Student: The target is the ribonuclease VapC. Where does the nanobody sit on it?

Target sequence: MTRSPAVPGGTLVLDSEGLAKAVLRDRTVTGWLALARADDLRVITSAATLVEVVHPRINRPALEWTLSRLVVEPVTEPIARHAAALLADAGLHGHKNAIDAMLGATALAAHGPVTVLTSDPDDLTALCGGRVTVIKV

Starting nanobody: QLQLVESGGGLVQAGGSLRLSCTASGRTDIMGWFRQGPGKEREFVALIFVESGSTYYADSVKGRFTISRDNAKNTLYLQMNSLKSEDTAVYYCAAIPDFEPGEPTPLYWGKGTRVTVSS

Folding the sequences together gives this model.
Amino acid sequence: MTRSPAVPGGTLVLDSEGLAKAVLRDRTVTGWLALARADDLRVITSAATLVEVVHPRINRPALEWTLSRLVVEPVTEPIARHAAALLADAGLHGHKNAIDAMLGATALAAHGPVTVLTSDPDDLTALCGGRVTVIKV
Amino acid sequence: QLQLVESGGGLVQAGGSLRLSCTASGRTDIMGWFRQGPGKEREFVALIFVESGSTYYADSVKGRFTISRDNAKNTLYLQMNSLKSEDTAVYYCAAIPDFEPGEPTPLYWGKGTRVTVSS
């Protein structure tokens, strides 16, 4: 018996590599997206993640199709402040970690249970601890 | 129309083990286990991509649960060790029989099997 589509079951989050692979139609990432759609999970990424993923050579039709099937969450002041706290707590600094921290703060604010797709689970695990599921893709 | 039949649920003491089974009536490309605890939303537990054999686990079960599949029997397993009271839930087998990126994706569910972990 299927679950009702009117009740959201959680959130799937794409970091930079997850989003990039979704644009490239990577079979593992698209399998996760298929499961999320079929289970009526909300699929999100951070607006900060777009800064890392979008470049002049990107396949624009594929990018726009991918973005149309998810929600790009803004980096609000509360999210930015939480990201800074995550970096401080983890002892991390620098621009690379800032984008990961903004994604982490976005994931922690999402309706649970939360799953994050990333190519580098160690960084996100350090920032979010056991409060979200981190999947290497 | 794919059918999924779970078995193996029951009552178990904390620290104990159970093995859940799920037999599929046809081809599957992706299979997995989800669970719903009392008063909680359904959550991902474990997933297997059948062709590649790649497996994925929720962080809450890593190291304690193992997903596997017997291809000849078309049967999915979940070995659950070191069970905790927090693992109490109805466990659902789920499957996608055939997916193509960008196409509508039929997801099929079993009726679920109840696991109760007592202290």
């Amino acid at each position: 018996m299927t679950r009702s589509p009117a009740v959201p079951g959680g959130t799937l989050v794409l970091d930079s590599e997850g989003l990039a692979k979704a644009v490239l139609r990577d079979r593992t990432v698209t399998g996760w997206l298929a499961l999320a759609r079929a289970d009526d999970l909300r699929v999100i990424t951070s607006a900060a993640t777009l800064v890392e993923v979008v470049h002049p050579r990107i396949n624009r039709p594929a990018l726009e199709w991918t973005l149309s099937r998810l929600v790009v969450e803004p980096v609000t002041e509360p999210i930015a402040r939480h990201a800074a706290a995550l970096l401080a707590d983890a002892g991390l600094h620098g621009h690379k970690n800032a984008i990961d921290a903004m994604l982490g703060a976005t994931a922690l604010a999402a309706h649970g249970p939360v799953t994050v797709l990333t190519s580098d689970p160690d960084d996100l695990t350090a920032l979010c601890g056991g409060r979200v599921t981190v999947i290497k893709v | 129309q794919l059918q999924l039949v779970e078995s193996g649920g029951g009552l178990v003491q904390a620290g104990g083990s159970l093995r859940l089974s799920c037999t599929a009536s046809g081809r599957t490309d992706i299979m997995g286990w989800f669970r719903q605890g009392p008063g909680k939303e359904r959550e991902f537990v474990a997933l297997i991509f059948v062709e590649s054999g790649s497996t994925y686990y929720a962080d809450s079960v890593k190291g304690r649960f193992t997903i596997s599949r017997d291809n000849a029997k078309n049967t999915l397993y979940l070995q659950m060790n070191s069970l905790k009271s927090e693992d109490t839930a109805v466990y659902y087998c789920a499957a996608i029989p055939d997916f193509e990126p960008g196409e509508p994706t039929p997801l099929y569910w079993g009726k679920g099997t109840r696991v109760t972990v007592s202290s």

Tutor: It covers a helix, roughly the target's Arg27 to Asp39, and a strand around the target's Ile135. Numbering is sequential along each chain, with no antibody scheme. All structures and binding effects here are inferred by computation, not observed. Each step mutates the parent, the best binder so far.

Student: Is the variant with methionine in place of Leu47 and lysine in place of Phe49 a stronger binder?

Tutor: No, it's predicted to be far weaker. In the parent, Leu47 rests against the target's Trp32 and Leu35, and Phe49 against its Thr28, Gly31 and Trp32. The variant has no reliable pose. Burying a charge there is plausibly costly, but the two mutations aren't separated.

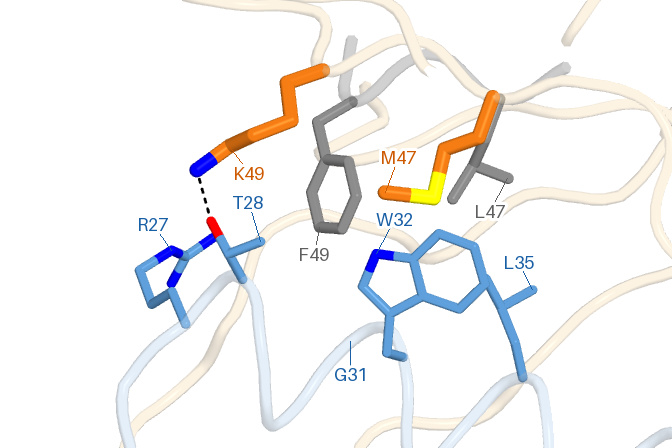
Lysine in place of Phe49 and methionine in place of Leu47 near target Trp32, with old side chains gray, new ones orange and target residues blue. Each close-up shows one of several predicted models, with close polar atoms joined by dashes; a bond that most other predictions lack is treated as absent in the text.

Student: What happens to binding with aspartate in place of Leu107?

Tutor: It probably deteriorates sharply. Leu107 lies against the target's Ala38 and Asp39. The variant can't be placed with confidence, but the two acids would likely repel each other.

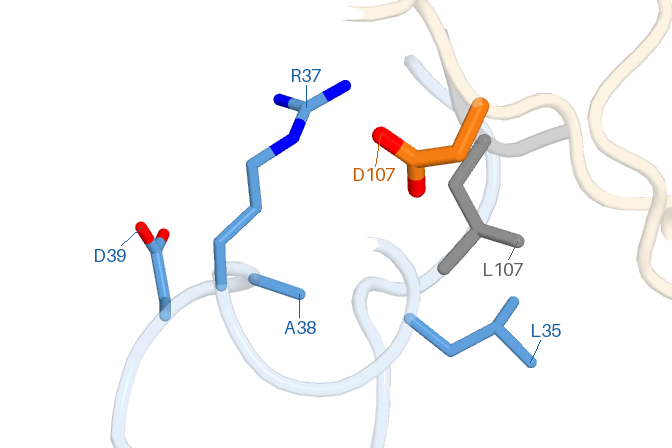
Aspartate in place of Leu107, near target Ala38 and Asp39.

Student: How does tyrosine in place of Ile96 alter the interaction?

Tutor: The predicted interaction is greatly diminished. Ile96 meets the target's Ala34 and Leu35, and tyrosine leaves no dependable pose. Perhaps the space is too tight for a ring.

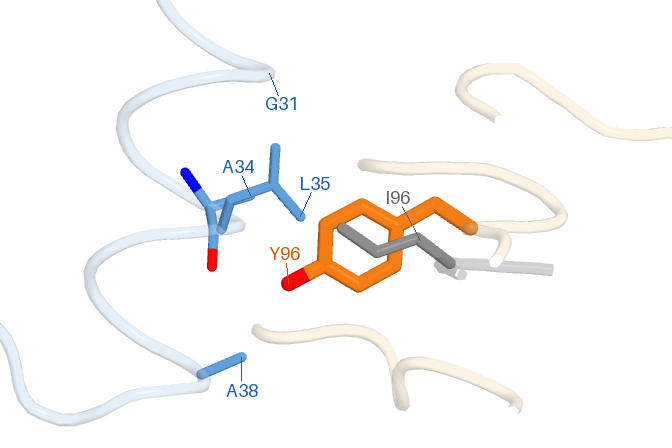
Tyrosine in place of Ile96, near target Ala34 and Leu35.

Student: Do tryptophan in place of Phe99 and leucine in place of Pro101 make a stronger binder?

Tutor: Yes, stronger by prediction, and this becomes the parent. Trp99 keeps phenylalanine's contacts with the target's Arg27, Thr30 and Gly31 and adds its Ala34. Leu101 reaches beyond target Thr30 to target Arg25 and Trp65. The binder's Thr105 gains target Ala38, while binder Ile96 loses target Ala34. Broader nonpolar coverage may explain the gain, through either mutation or both.

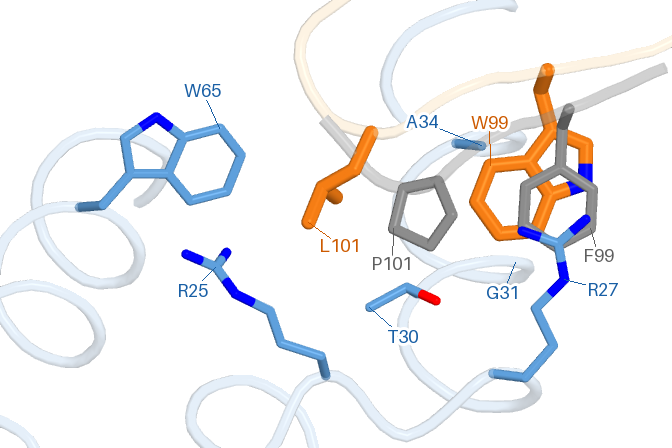
Tryptophan in place of Phe99 and leucine in place of Pro101, near target Arg27, Thr30 and Trp65.

Student: What happens when the binder carries histidine in place of Leu107?

Tutor: Binding probably deteriorates. Histidine still touches the target's Ala38 and Asp39, even hydrogen bonding to the latter, but the binder's Arg42 loses its salt bridge to that aspartate. The new bond may come at the price of a better one.

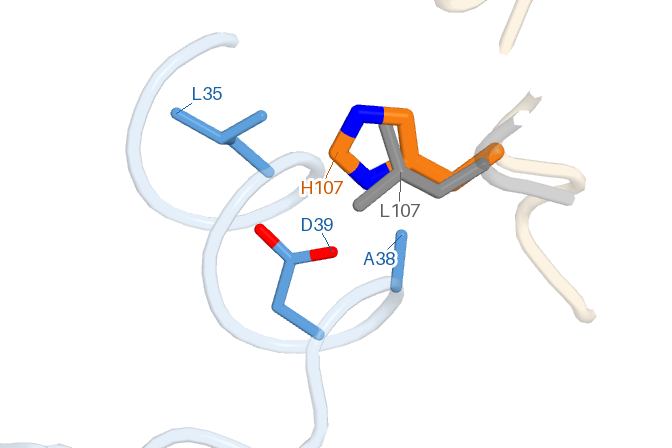
Histidine in place of Leu107, near target Ala38 and Asp39.

Student: State the effect of methionine in place of Ile30, asparagine in place of Tyr56, alanine in place of Leu101 and methionine in place of Leu107.

Tutor: The modelled interaction is much diminished, with no trustworthy pose. Tyr56 covers the target's Trp32 and Ile135, and Leu101 reaches its Trp65, so smaller side chains could leave gaps. The methionines also alter positions facing target Gly31, Ala38 and Asp39, so blame can't be assigned.

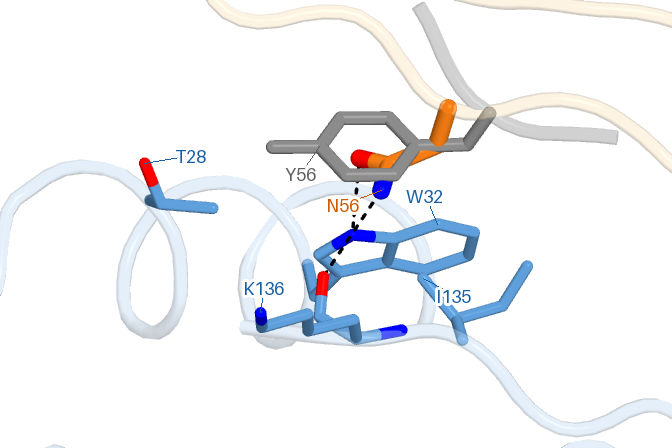
Asparagine in place of Tyr56, near target Trp32 and Ile135.

Student: Is the binder stronger with asparagine in place of Phe49?

Tutor: No, it's expected to be far weaker, and its placement is uncertain. This lone mutation suggests that the ring lying over the target's Thr28, Gly31 and Trp32 matters. Glycine leaves a flat patch on a helix, which a small polar amide would cover poorly.

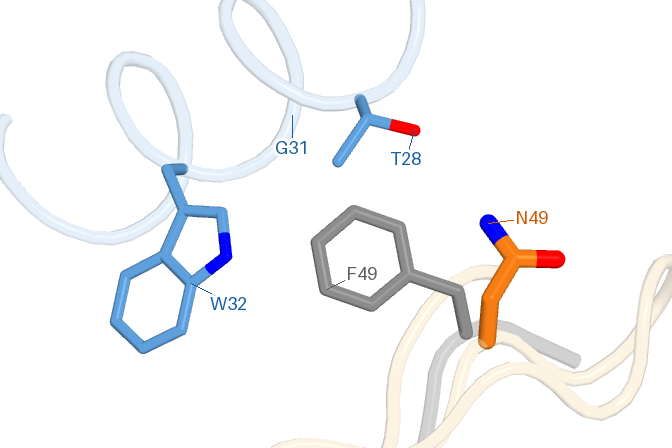
Asparagine in place of Phe49, laid onto the parent's pose near target Thr28, Gly31 and Trp32.

Student: What happens with valine in place of Tyr56, tyrosine in place of Trp99, isoleucine in place of Thr105 and valine in place of Leu107?

Tutor: Binding probably deteriorates badly, and no convincing complex emerges. The parent's four residues touch the target's helix from Arg27 to Asp39, plus its Ile135. Shrinking three of them may loosen that fit.

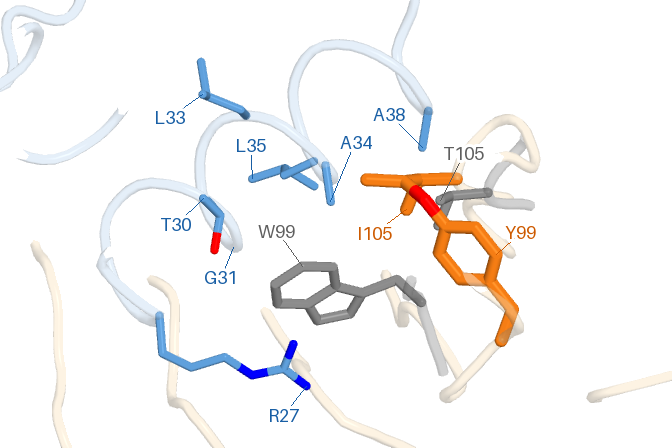
Tyrosine in place of Trp99 and isoleucine in place of Thr105, laid onto the parent's pose near target Arg27, Ala34 and Ala38.

Student: How does isoleucine in place of Pro106 change the interaction?

Tutor: It's predicted to be enhanced, and the mutation is carried forward. Proline has no lasting target contact, and isoleucine only grazes the target's Thr2 and Ala38. Those contacts hardly explain the gain; a freer loop backbone might contribute.

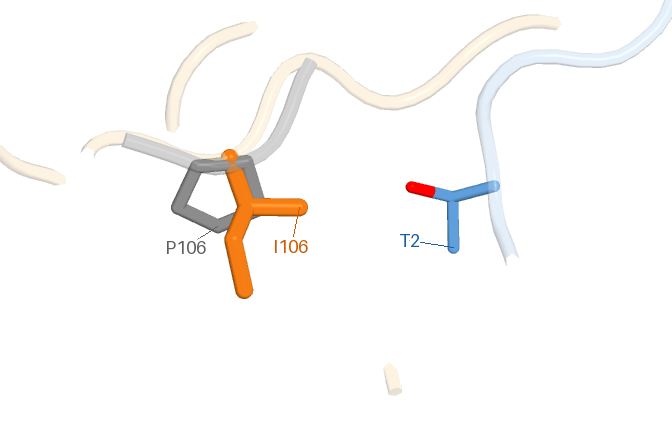
Isoleucine in place of Pro106, near target Thr2.

Student: Is binding stronger with leucine in place of Ile30, phenylalanine in place of Leu47, asparagine in place of Tyr56 and histidine in place of Tyr108?

Tutor: No, it's computed to be far weaker, without a settled pose. Ile30 touches target Gly31 and Tyr108 has no regular target partner, while Leu47 and Tyr56 both meet target Trp32. Enlarging one neighbour of that tryptophan and shrinking another may spoil the packing.

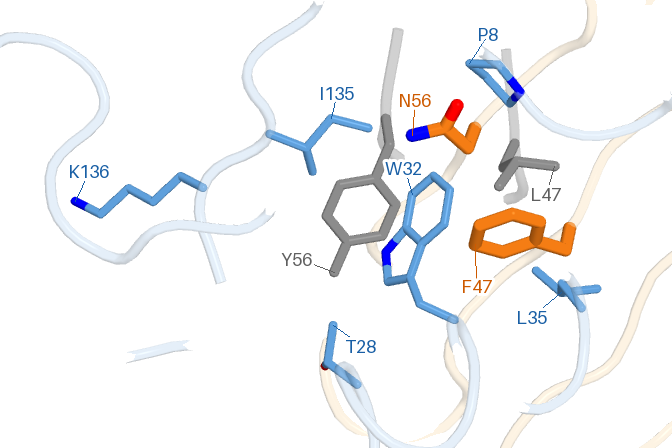
Asparagine in place of Tyr56 and phenylalanine in place of Leu47, near target Trp32, Leu35 and Ile135.

Student: What happens with leucine in place of Ile30, aspartate in place of Ser54, phenylalanine in place of Tyr56 and valine in place of Pro97?

Tutor: Binding probably improves, giving a new parent. Phe56 keeps the target's Trp32 and Ile135 and adds its Thr28, which Asp54, unlike serine, just brushes. Leu30 only skims target Gly31 and Leu35, and position 97 still has no stable contact. The binder's Asp98 gains a salt bridge to target Arg27, and binder Trp99 gains hydrogen bonds to target Arg27 and Thr30. However, binder Arg42 loses a hydrogen bond to target Val7, and binder Leu101 leaves target Thr30. Removing proline may let the loop resettle, but no mutation can be credited alone.

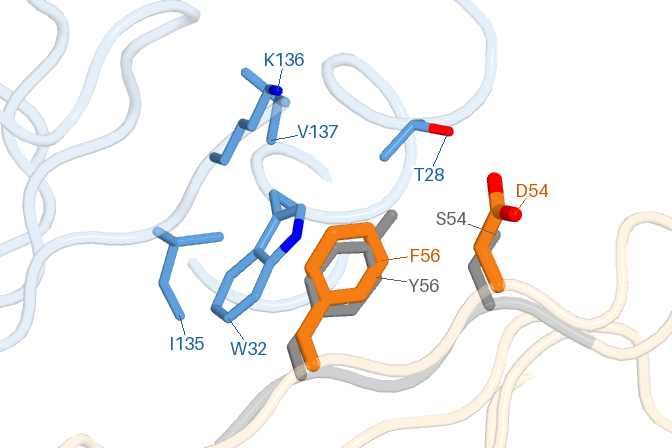
Phenylalanine in place of Tyr56 and aspartate in place of Ser54, near target Thr28, Trp32 and Ile135.

Student: State how tyrosine in place of Phe56 and phenylalanine in place of Leu101 alter the interaction.

Tutor: They leave it essentially unaltered in the prediction, so the parent stays. Tyr56 keeps the same partners. Phe101 retains the target's Arg25 and Trp65 and adds its Thr30, Leu33, Thr66 and Arg69, while binder Trp99 gains a hydrogen bond to target Arg27's backbone. More contacts need not mean a better design.

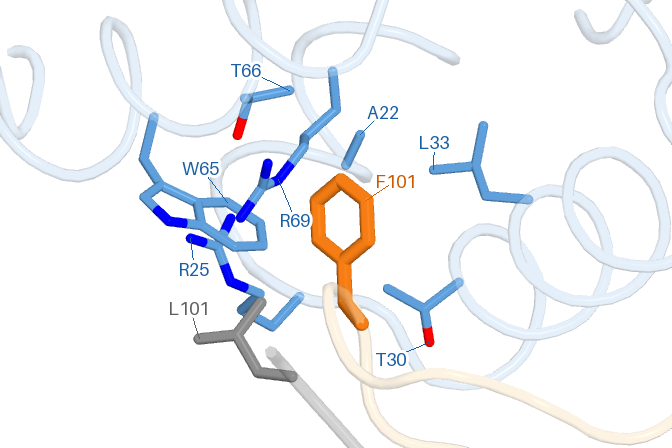
Phenylalanine in place of Leu101, near target Arg25, Trp65 and Arg69.

Student: Do tyrosine in place of Asp29, tyrosine in place of Phe49, serine in place of Leu101 and asparagine in place of Tyr108 give a stronger binder?

Tutor: No, it's predicted to be much weaker and can't be positioned reliably. Possible costs include losing Asp29's salt bridge to target Arg27, burying a hydroxyl near target Trp32, and removing leucine from target Trp65.

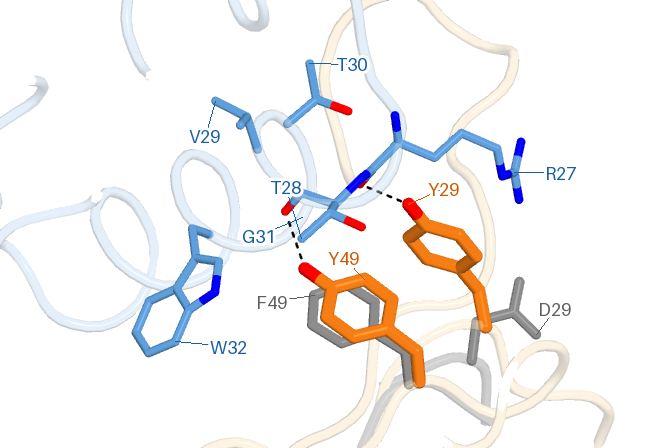
Tyrosines in place of Phe49 and Asp29, near target Arg27, Gly31 and Trp32.

Student: What happens with asparagine in place of Trp99 and histidine in place of Leu107?

Tutor: Binding probably deteriorates steeply, leaving the pose unresolved. Trp99 spans the target's helix from Arg27 to Ala34, and Leu107 meets its Leu35, Ala38 and Asp39. Histidine alone is unfavorable in an earlier parent, and losing the large ring likely compounds that.

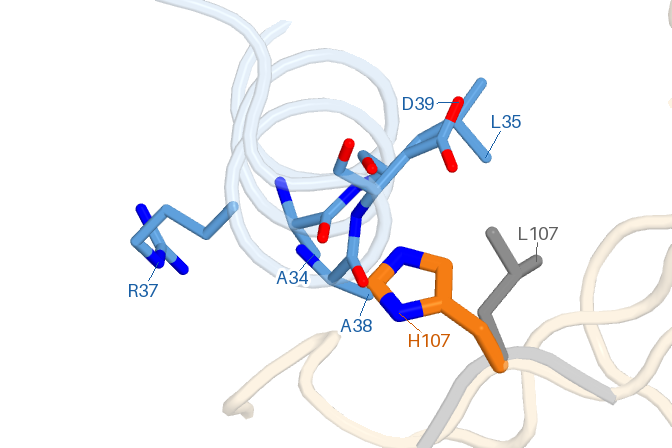
Histidine in place of Leu107, laid onto the parent's pose near target Leu35, Ala38 and Asp39.

Student: How do isoleucine in place of Leu30, tyrosine in place of Phe56, phenylalanine in place of Trp99 and proline in place of Leu101 alter the interaction?

Tutor: The computed interaction is about unchanged, and the parent is kept. Ile30 rests on target Gly31, Tyr56 keeps the same partners, and Pro101 meets target Thr30 and Trp65. Phe99 covers the same residues as tryptophan, without the hydrogen bond to target Thr30. The binder's Asp98 loses its salt bridge, while binder Glu41 gains target His111. All four mutations restore starting residues, suggesting that the retained ones at 54, 97 and 106 together carry much of the advantage.

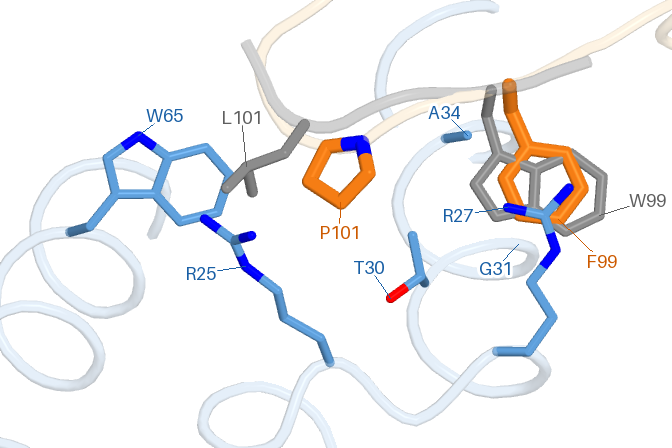
Phenylalanine in place of Trp99 and proline in place of Leu101, near target Arg27, Thr30 and Trp65.

Student: Which design is best overall?

Tutor: The current parent, predicted to bind far better than the start. Its new residues are Leu30, Asp54, Phe56, Val97, Trp99, Leu101 and Ile106.

Final sequence: QLQLVESGGGLVQAGGSLRLSCTASGRTDLMGWFRQGPGKEREFVALIFVESGDTFYADSVKGRFTISRDNAKNTLYLQMNSLKSEDTAVYYCAAIVDWELGEPTILYWGKGTRVTVSS

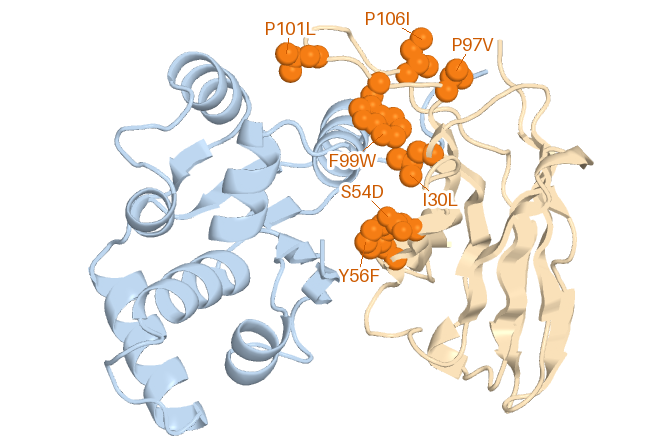
The final complex, with the target pale blue, the binder pale orange and side chains that differ from the start as orange spheres.

Student: What does this target want from a binder?

Tutor: The predictions favor nonpolar cover around the target's Gly31, Trp32, Leu35 and Ile135. On the binder, that means phenylalanine at 49, isoleucine at 96 and leucine at 107, each supported by single mutations. Combined mutations suggest leucine at 47, phenylalanine or tyrosine at 56, and tryptophan or phenylalanine at 99. Isoleucine is preferred to proline at 106, and 101 accepts several nonpolar shapes.

Around that core, the binder's Asp29 and Asp98 pair with target Arg27, binder Arg42 pairs with target Asp39, and binder Asp59 and Lys62 hydrogen bond to the target's strand. The predictions disfavor polar or charged residues at binder position 49, tyrosine at 96, aspartate or histidine at 107 and, less certainly, giving up the rings at 56 and 99.